Shaping a nanobody interface against a Halorubellus transcriptional regulator

The target, a transcriptional regulator from Halorubellus or possibly one domain of it, has the sequence: MSPDVSDLSLEKRVVLLGLASLEAEDGTPAHAPRVRRSCSERVAPHSEAVVGTLDEATVARALNELDASGHVDRVTPDTTSAVGKGRPEFALAAPTDAALSALGDDDALADAVDAVRDAT

The starting binder, a nanobody of 121 residues, has the sequence: QVQLQESGGGLVQAGGSLRLSCAASRSTDNIYYMNWYRQPPGMQRELVATIAKDDSTFYADSVKGRFTISRDRARNTVYLQMNSLKPEDTGVYYCNAFADDPELGGFYDYWGQGTQVTVSS

Predicted structure:
């Protein structure tokens, strides 16, 4: 079942695609700075709609909200009890192909999705 | 550093209600998100509800309309009001704070110890 991305802001869709690009190369779970780099290196060059640079705070907030909406899973580090501090990592909640198909329906991201598919 | 203490878990019959509390060791005004997660028996931890710094809220589809997250800023406490409970809501409920750490740089999760919720049929 393909995820429903139609209600996501462009910012969240860009972050989701950046994460999907990492997942396609076995690069997840990933923390926010790595997702940010994926967005700037793999998504933004292929989309005229993406202007400016997403900062880490913006990416981190988008990942939290994507977790809340069920598009992303927050992965707990293996090293801890329930109590403690950890650096969160994130992975797609849906299979990579399903996420890419849903995101590819967006004209703003279609070229970026094609680029992610071609690189895998 | 943020230390979190959950309370309010217990055994309740289906259709019943519980209110969970999460007391934070410092003001929540500058914490980006306070989240409730749950871990059902034998399953992975899943996000249930989130409250943002600006008090906007988000819920998992499975709990929408039944659960309400809220915050008492004066007490540094976040609540999860759980109504119309079902056996499927059984699990350990964890409070999480997602916050900037000025000493280490970047964003971190802080987790409480969890509180058990058991919903009997």
């Amino acid at each position: 079942m393909s995820p429903d991305v139609s209600d996501l802001s462009l910012e969240k869709r860009v972050v989701l695609l950046g994460l999907a690009s990492l997942e396609a190369e076995d690069g997840t779970p990933a923390h926010a700075p790595r997702v940010r780099r994926s967005c700037s290196e793999r998504v933004a060059p292929h989309s005229e709609a993406v202007v400016g640079t997403l900062d880490e705070a913006t990416v981190a907030r988008a990942l939290n909200e994507l977790d809340a909406s069920g598009h992303v899973d927050r992965v707990t580090p293996d090293t801890t009890s329930a109590v403690g501090k950890g650096r969160p990592e994130f992975a797609l909640a849906a299979p990579t192909d399903a996420a890419l198909s849903a995101l590819g329906d967006d004209d703003a991201l279609a070229d970026a999705v094609d680029a992610v598919r071609d690189a895998t | 550093q943020v230390q979190l203490q959950e309370s309010g878990g217990g055994l309740v019959q289906a259709g019943g209600s519980l209110r969970l509390s999460c007391a934070a060791s410092r003001s929540t005004d500058n914490i980006y998100y306070m989240n409730w997660y749950r871990q059902p028996p034998g399953m992975q931890r899943e996000l249930v509800a989130t409250i943002a710094k600006d008090d906007s809220t988000f819920y998992a589809d499975s709990v929408k309309g039944r659960f309400t997250i809220s915050r008492d800023r004066a007490r540094n406490t976040v609540y999860l009001q759980m109504n119309s409970l079902k056996p499927e809501d059984t699990g350990v409920y964890y409070c999480n704070a997602f916050a900037d750490d000025p000493e280490l740089g970047g964003f971190y999760d802080y987790w409480g110890q969890g509180t058990q919720v058991t919903v009997s049929s």

Residues are numbered sequentially along each chain, not by an antibody scheme. Structures and outcomes alike are computed rather than measured, with each effect derived by comparing predicted interfaces.

The site on the target includes a helical face bearing Ala57, Ala60, Arg61, Asn64, Glu65, Asp67 and Ala68, a strand bearing Arg74, and a loop from Ala82 to Pro88. The binder meets it with all three complementarity-determining regions (CDRs) and part of its framework. Each candidate is one edit of the current lead, the best design so far, and is compared with it.

The first candidate changes binder Tyr59, in CDR2, to Met. With this edit, the predicted complex stays about as strong as before. Tyr59 only grazes target Ala68, and Met makes no lasting contact, which suggests a peripheral position. Elsewhere, binder Phe98 gains contact with target Arg74, while binder Tyr94 loses target Ala82. The starting design remains the current lead.

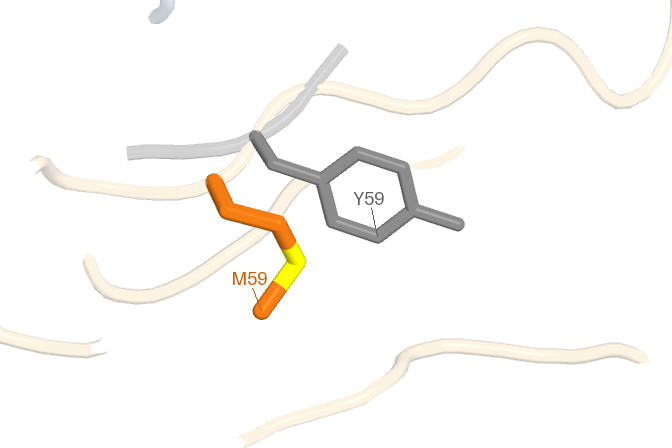
Binder Tyr59 to Met, with the old side chain gray and the new one orange; target residues, blue in the close-ups, are here too distant to be drawn. Only one of the repeated predictions is pictured each time, with dashes for its possible hydrogen bonds; the text counts only contacts that most of the models share.

Our calculations indicate that changing binder Phe107 to Val strongly disfavors complex formation. This CDR3 ring lies against target Ala57 and Ala60, and with Val the binder cannot be placed reliably. Alanines offer a low, nonpolar surface that a broad ring can cover and a short, branched side chain probably cannot. Phe107 stays.

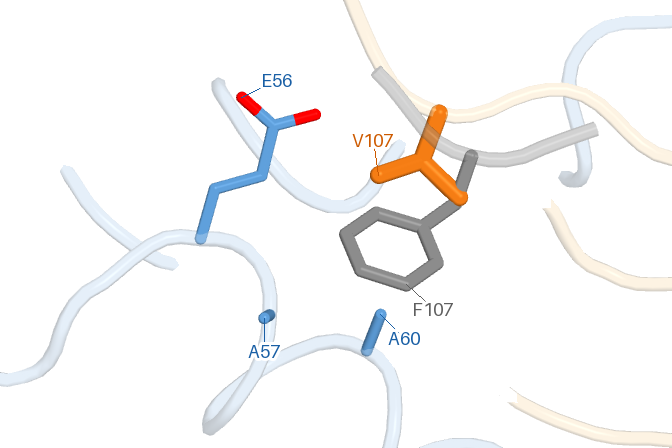
Binder Phe107 to Val, with target Glu56, Ala57 and Ala60.

When the edit of binder Tyr32 to Asp is introduced in CDR1, the modelled complex is much tighter. Tyr32 rests against target Arg61, whereas Asp has no steady partner. Elsewhere, binder Phe98 gains contact with target Arg74, and binder Trp111 with target Thr76. Removing the ring may let the binder settle better, or a negative charge near Arg61 may help at a distance, but no salt bridge appears and the contacts leave the cause open. This candidate becomes the current lead.

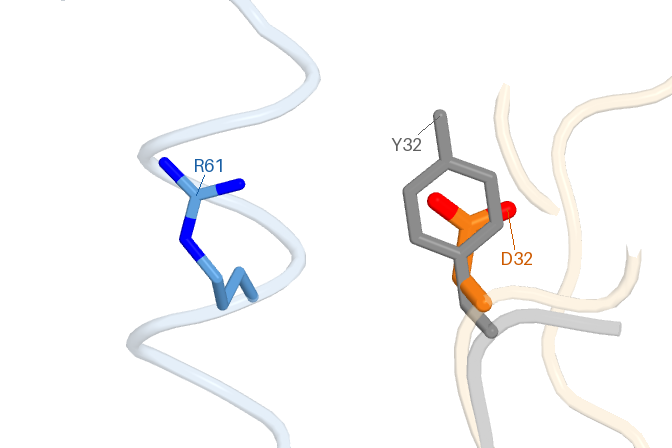
Binder Tyr32 to Asp, with target Arg61.

After binder Phe98 is changed to Ile, the nanobody is expected to bind far more loosely. This CDR3 residue spans the site, touching target Ala60 and Asn64 on the helix, Arg74 on the strand and Pro88 in the loop. The Ile variant yields no trustworthy arrangement of the complex. Ile is also hydrophobic, so the flat shape and reach of the ring probably matter. The edit is discarded.

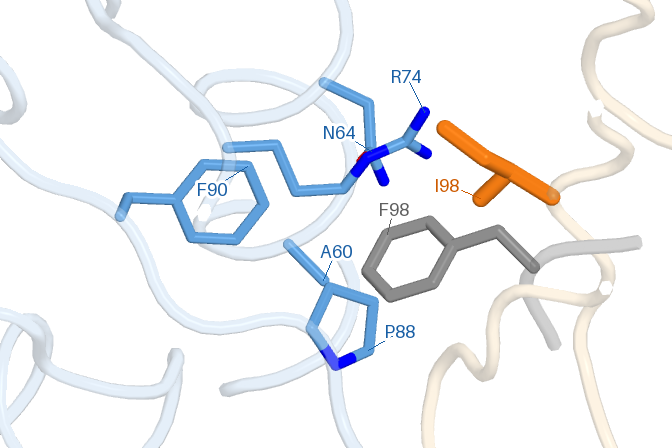
Binder Phe98 to Ile, with target Ala60, Asn64, Arg74, Pro88 and Phe90.

The edit under evaluation next is binder Tyr33 to Glu, and the result is predicted to be a far looser binder than the current lead. Tyr33, in CDR1, lies across target Arg61, Asn64 and Glu65 and hydrogen bonds to Glu65. With Glu, the binding geometry is uncertain. Losing the ring and bringing a carboxylate toward Glu65 could both contribute, and Tyr33 is kept.

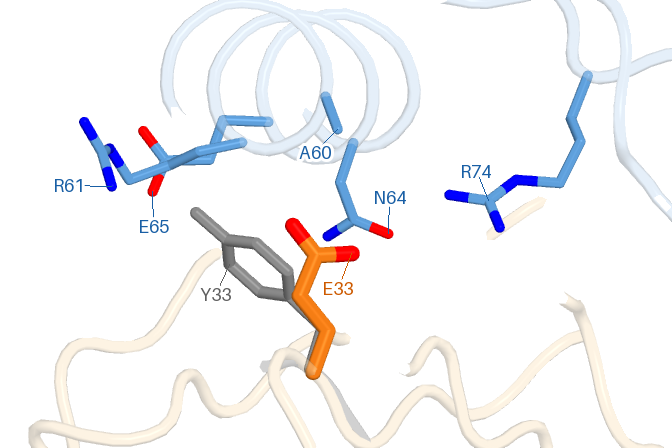
Binder Tyr33 to Glu, laid onto the earlier design's pose, with target Arg61, Asn64 and Glu65 among the residues drawn.

Owing to an edit of binder Tyr33 to Lys, the computed complex weakens greatly. Lys could in principle pair with target Glu65, yet no dependable binding mode emerges. Since both charges fare badly, the loss of tyrosine's packing and hydrogen bond is the likelier common cause. The current lead is unchanged.

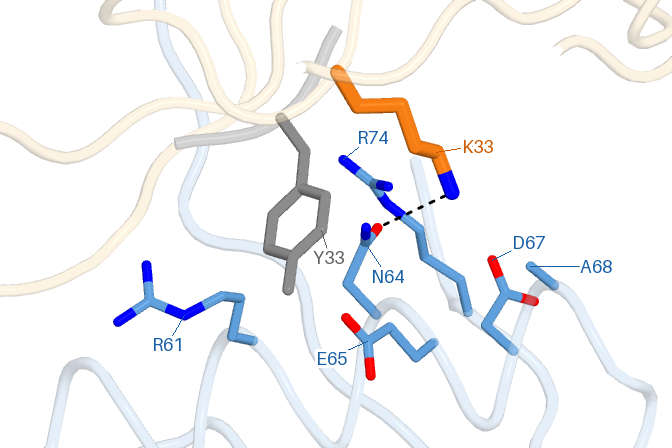
Binder Tyr33 to Lys, with target residues including Arg61, Asn64 and Glu65.

The calculations indicate that changing binder Tyr33 to Arg heavily disfavors the complex. Arg offers a planar group and hydrogen bond donors, but it would also put a positive charge beside target Arg61. The variant has no well-defined position on the target, so these features apparently cannot replace a neutral aromatic ring. Tyr33 again stays.

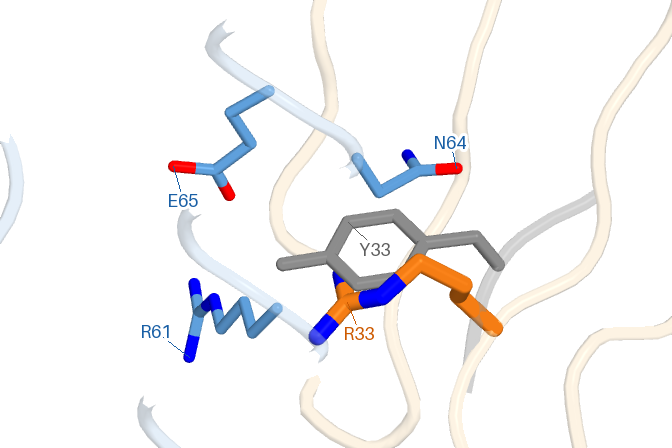
Binder Tyr33 to Arg, with target Arg61, Asn64 and Glu65.

When binder Phe98 is changed to His, the predicted complex is much weaker. Its geometry is too uncertain for new contacts to be assigned. His keeps a flat ring, but a smaller, more polar one, which plausibly suits the nonpolar surfaces of target Ala60 and Pro88 poorly. The edit is not carried forward.

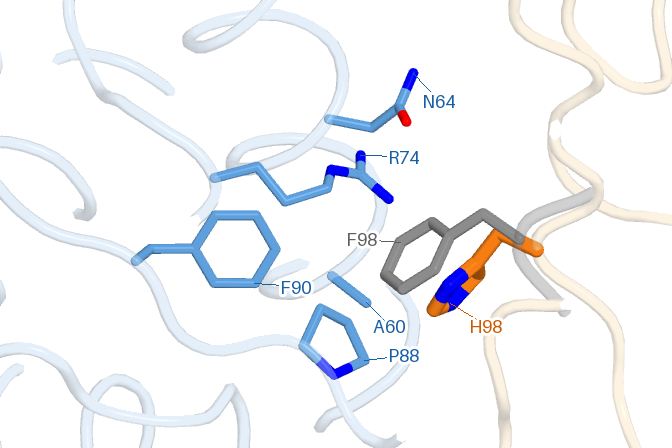
Binder Phe98 to His, laid onto the earlier design's pose, with target Ala60, Asn64, Arg74, Pro88 and Phe90.

After the edit of binder Phe58 to Leu in CDR2, the nanobody is expected to bind more tightly. In the current lead, Phe58 leans on target Glu65 alone. Leu keeps that contact and adds target Ala68, while binder Gln113 meets target Val83, restoring contacts these positions make in the starting design. A compact aliphatic side chain may fit this end of the helix more comfortably. The candidate, carrying Asp32 and Leu58, becomes the current lead.

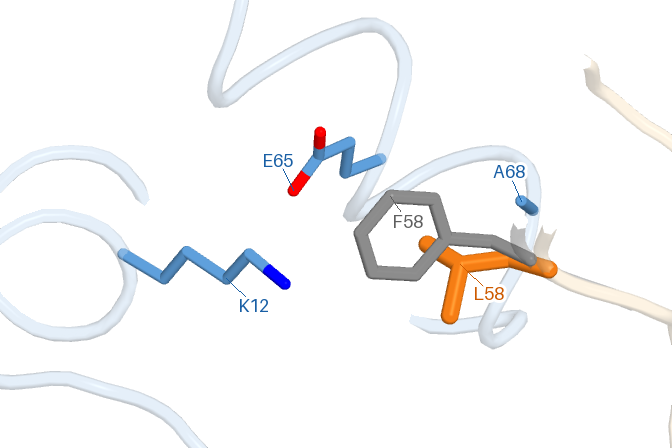
Binder Phe58 to Leu, with target Lys12, Glu65 and Ala68.

The next edit evaluated is binder Phe98 to Met, and it gives a far looser predicted binder than the current lead. Phe98 now touches target Ala60, Asn64 and Pro88. Met reaches the same residues, and binder Arg45 even gains contact with target Thr76, so the contacts do not explain the loss. A flexible chain may simply fill the space less well than a rigid phenyl ring. Phe98 is retained.

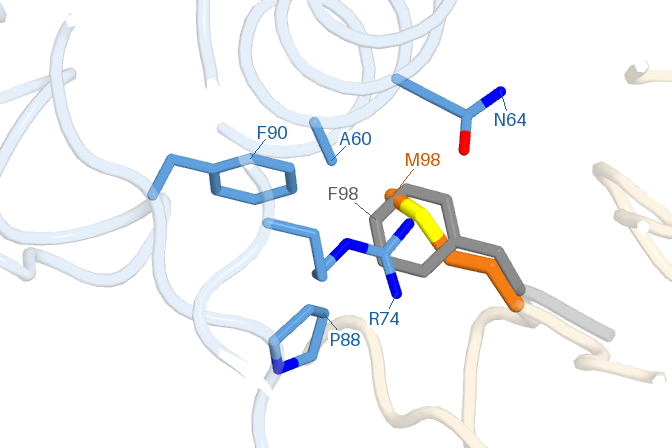
Binder Phe98 to Met, with target Ala60, Asn64, Arg74, Pro88 and Phe90.

Owing to an edit of binder Tyr33 to Trp, the modelled complex weakens. Trp still covers target Arg61 and Asn64 and adds Ala60, but it gives up both the packing and the hydrogen bond with Glu65. The penalty is milder than for the charged replacements, suggesting that an aromatic face does part of the job and tyrosine's fit to Glu65 completes it. The edit is set aside.

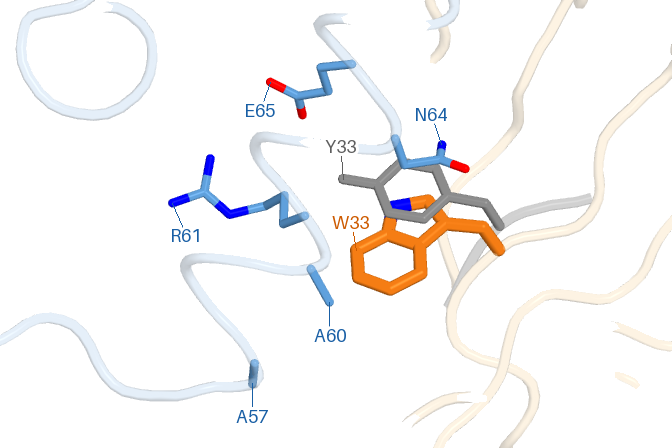
Binder Tyr33 to Trp, with target Ala57, Ala60, Arg61, Asn64 and Glu65.

Our calculations indicate that changing binder Asp109 to Tyr strongly disfavors association. Asp109, in CDR3, forms a salt bridge with target Arg74, sits against Pro88 and shares a backbone hydrogen bond with Gly86. The Tyr variant finds no convincing placement, probably because it removes the charge and adds bulk where strand and loop meet. Asp109 stays.

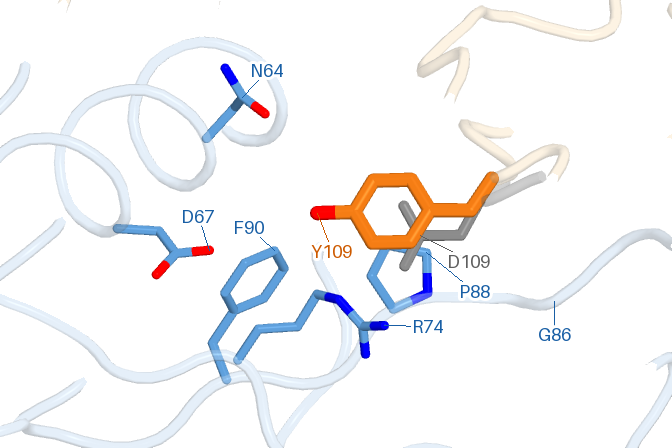
Binder Asp109 to Tyr, with target residues including Arg74, Gly86 and Pro88.

When binder Asp109 is changed to Ser, the computed complex is much weaker. Ser preserves the backbone bond to target Gly86 and the contact with Pro88, but the salt bridge to Arg74 becomes an ordinary hydrogen bond. Binder Gln113 also loses target Val83. With so much preserved, the missing negative charge is the most likely cause. The current lead stands.

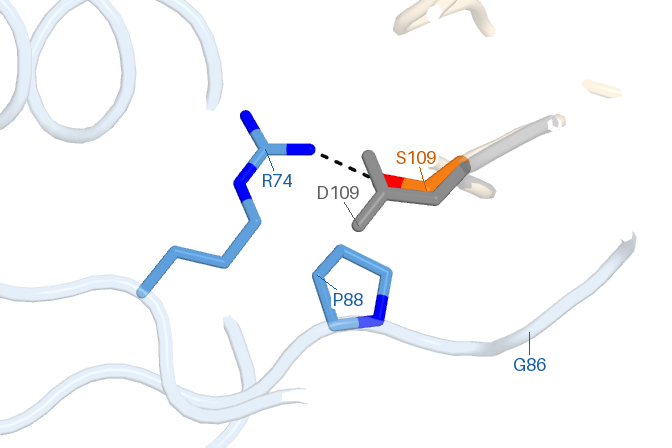
Binder Asp109 to Ser, with target Arg74, Gly86 and Pro88.

After binder Gly105 is changed to Glu, the nanobody is expected to bind more loosely. Either residue only brushes target Arg87, so direct contacts offer no explanation. Glycine may allow a CDR3 backbone shape that Glu adopts less easily. Gly105 is kept.

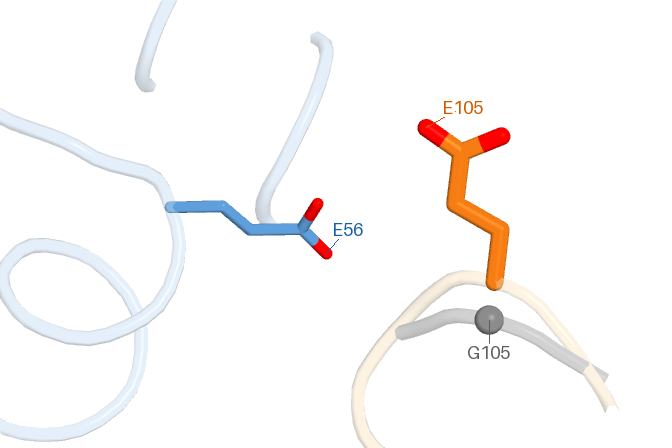
Binder Gly105 to Glu, with target Glu56.

The edit now evaluated is binder Asp109 to Arg, and the result is a far looser predicted binder than the current lead. No credible docked arrangement remains. Reversing the charge removes the partner of target Arg74 and presumably adds repulsion and crowding, consistent with the need for a carboxylate that Tyr and Ser suggest. The edit is dropped.

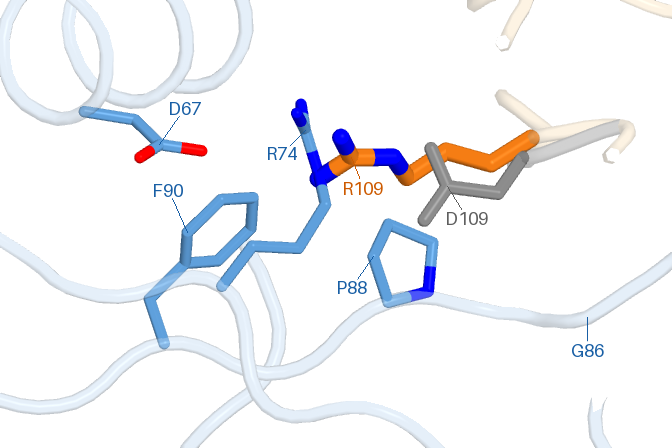
Binder Asp109 to Arg, laid onto the earlier design's pose, with target residues including Arg74, Gly86 and Pro88.

The best design overall carries Tyr32 to Asp and Phe58 to Leu. Its interface is modelled with confidence, and it is predicted to bind far better than the starting design. Its sequence is: QVQLQESGGGLVQAGGSLRLSCAASRSTDNIDYMNWYRQPPGMQRELVATIAKDDSTLYADSVKGRFTISRDRARNTVYLQMNSLKPEDTGVYYCNAFADDPELGGFYDYWGQGTQVTVSS

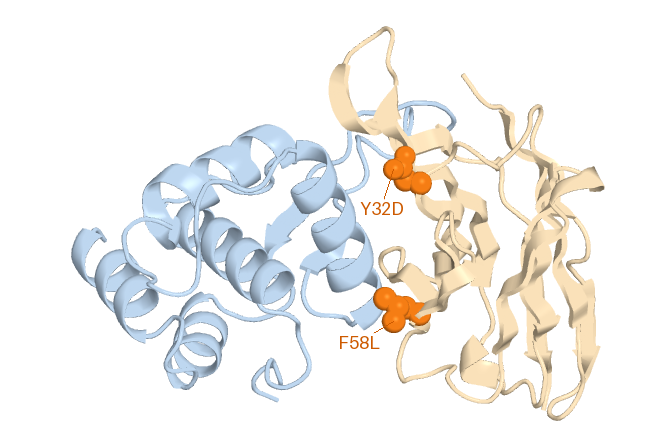
The whole final complex, with the target pale blue, the binder pale orange and the edited side chains, Asp32 and Leu58, as orange spheres.

For this target, the predictions favor a binder built around four side chains. Tyr33 supplies a ring and a hydrogen bond to the helix at target Glu65, Phe98 bridges target Ala60, Asn64 and Pro88, Phe107 covers target Ala57 and Ala60, and Asp109 offers a negative charge to target Arg74. Around them, binder Asn35, Tyr37 and Thr50 make hydrogen bonds and binder Asp101 pairs with target Lys85, although no edit tests these contributions.

The predictions also favor Asp over Tyr at binder position 32, Leu over Phe at 58 and Gly over Glu at 105, while Tyr and Met serve about equally at 59. They argue against charged residues or Trp at 33, against Ile, His or Met at 98, against shrinking 107 to Val, and against neutralizing or reversing the charge at 109.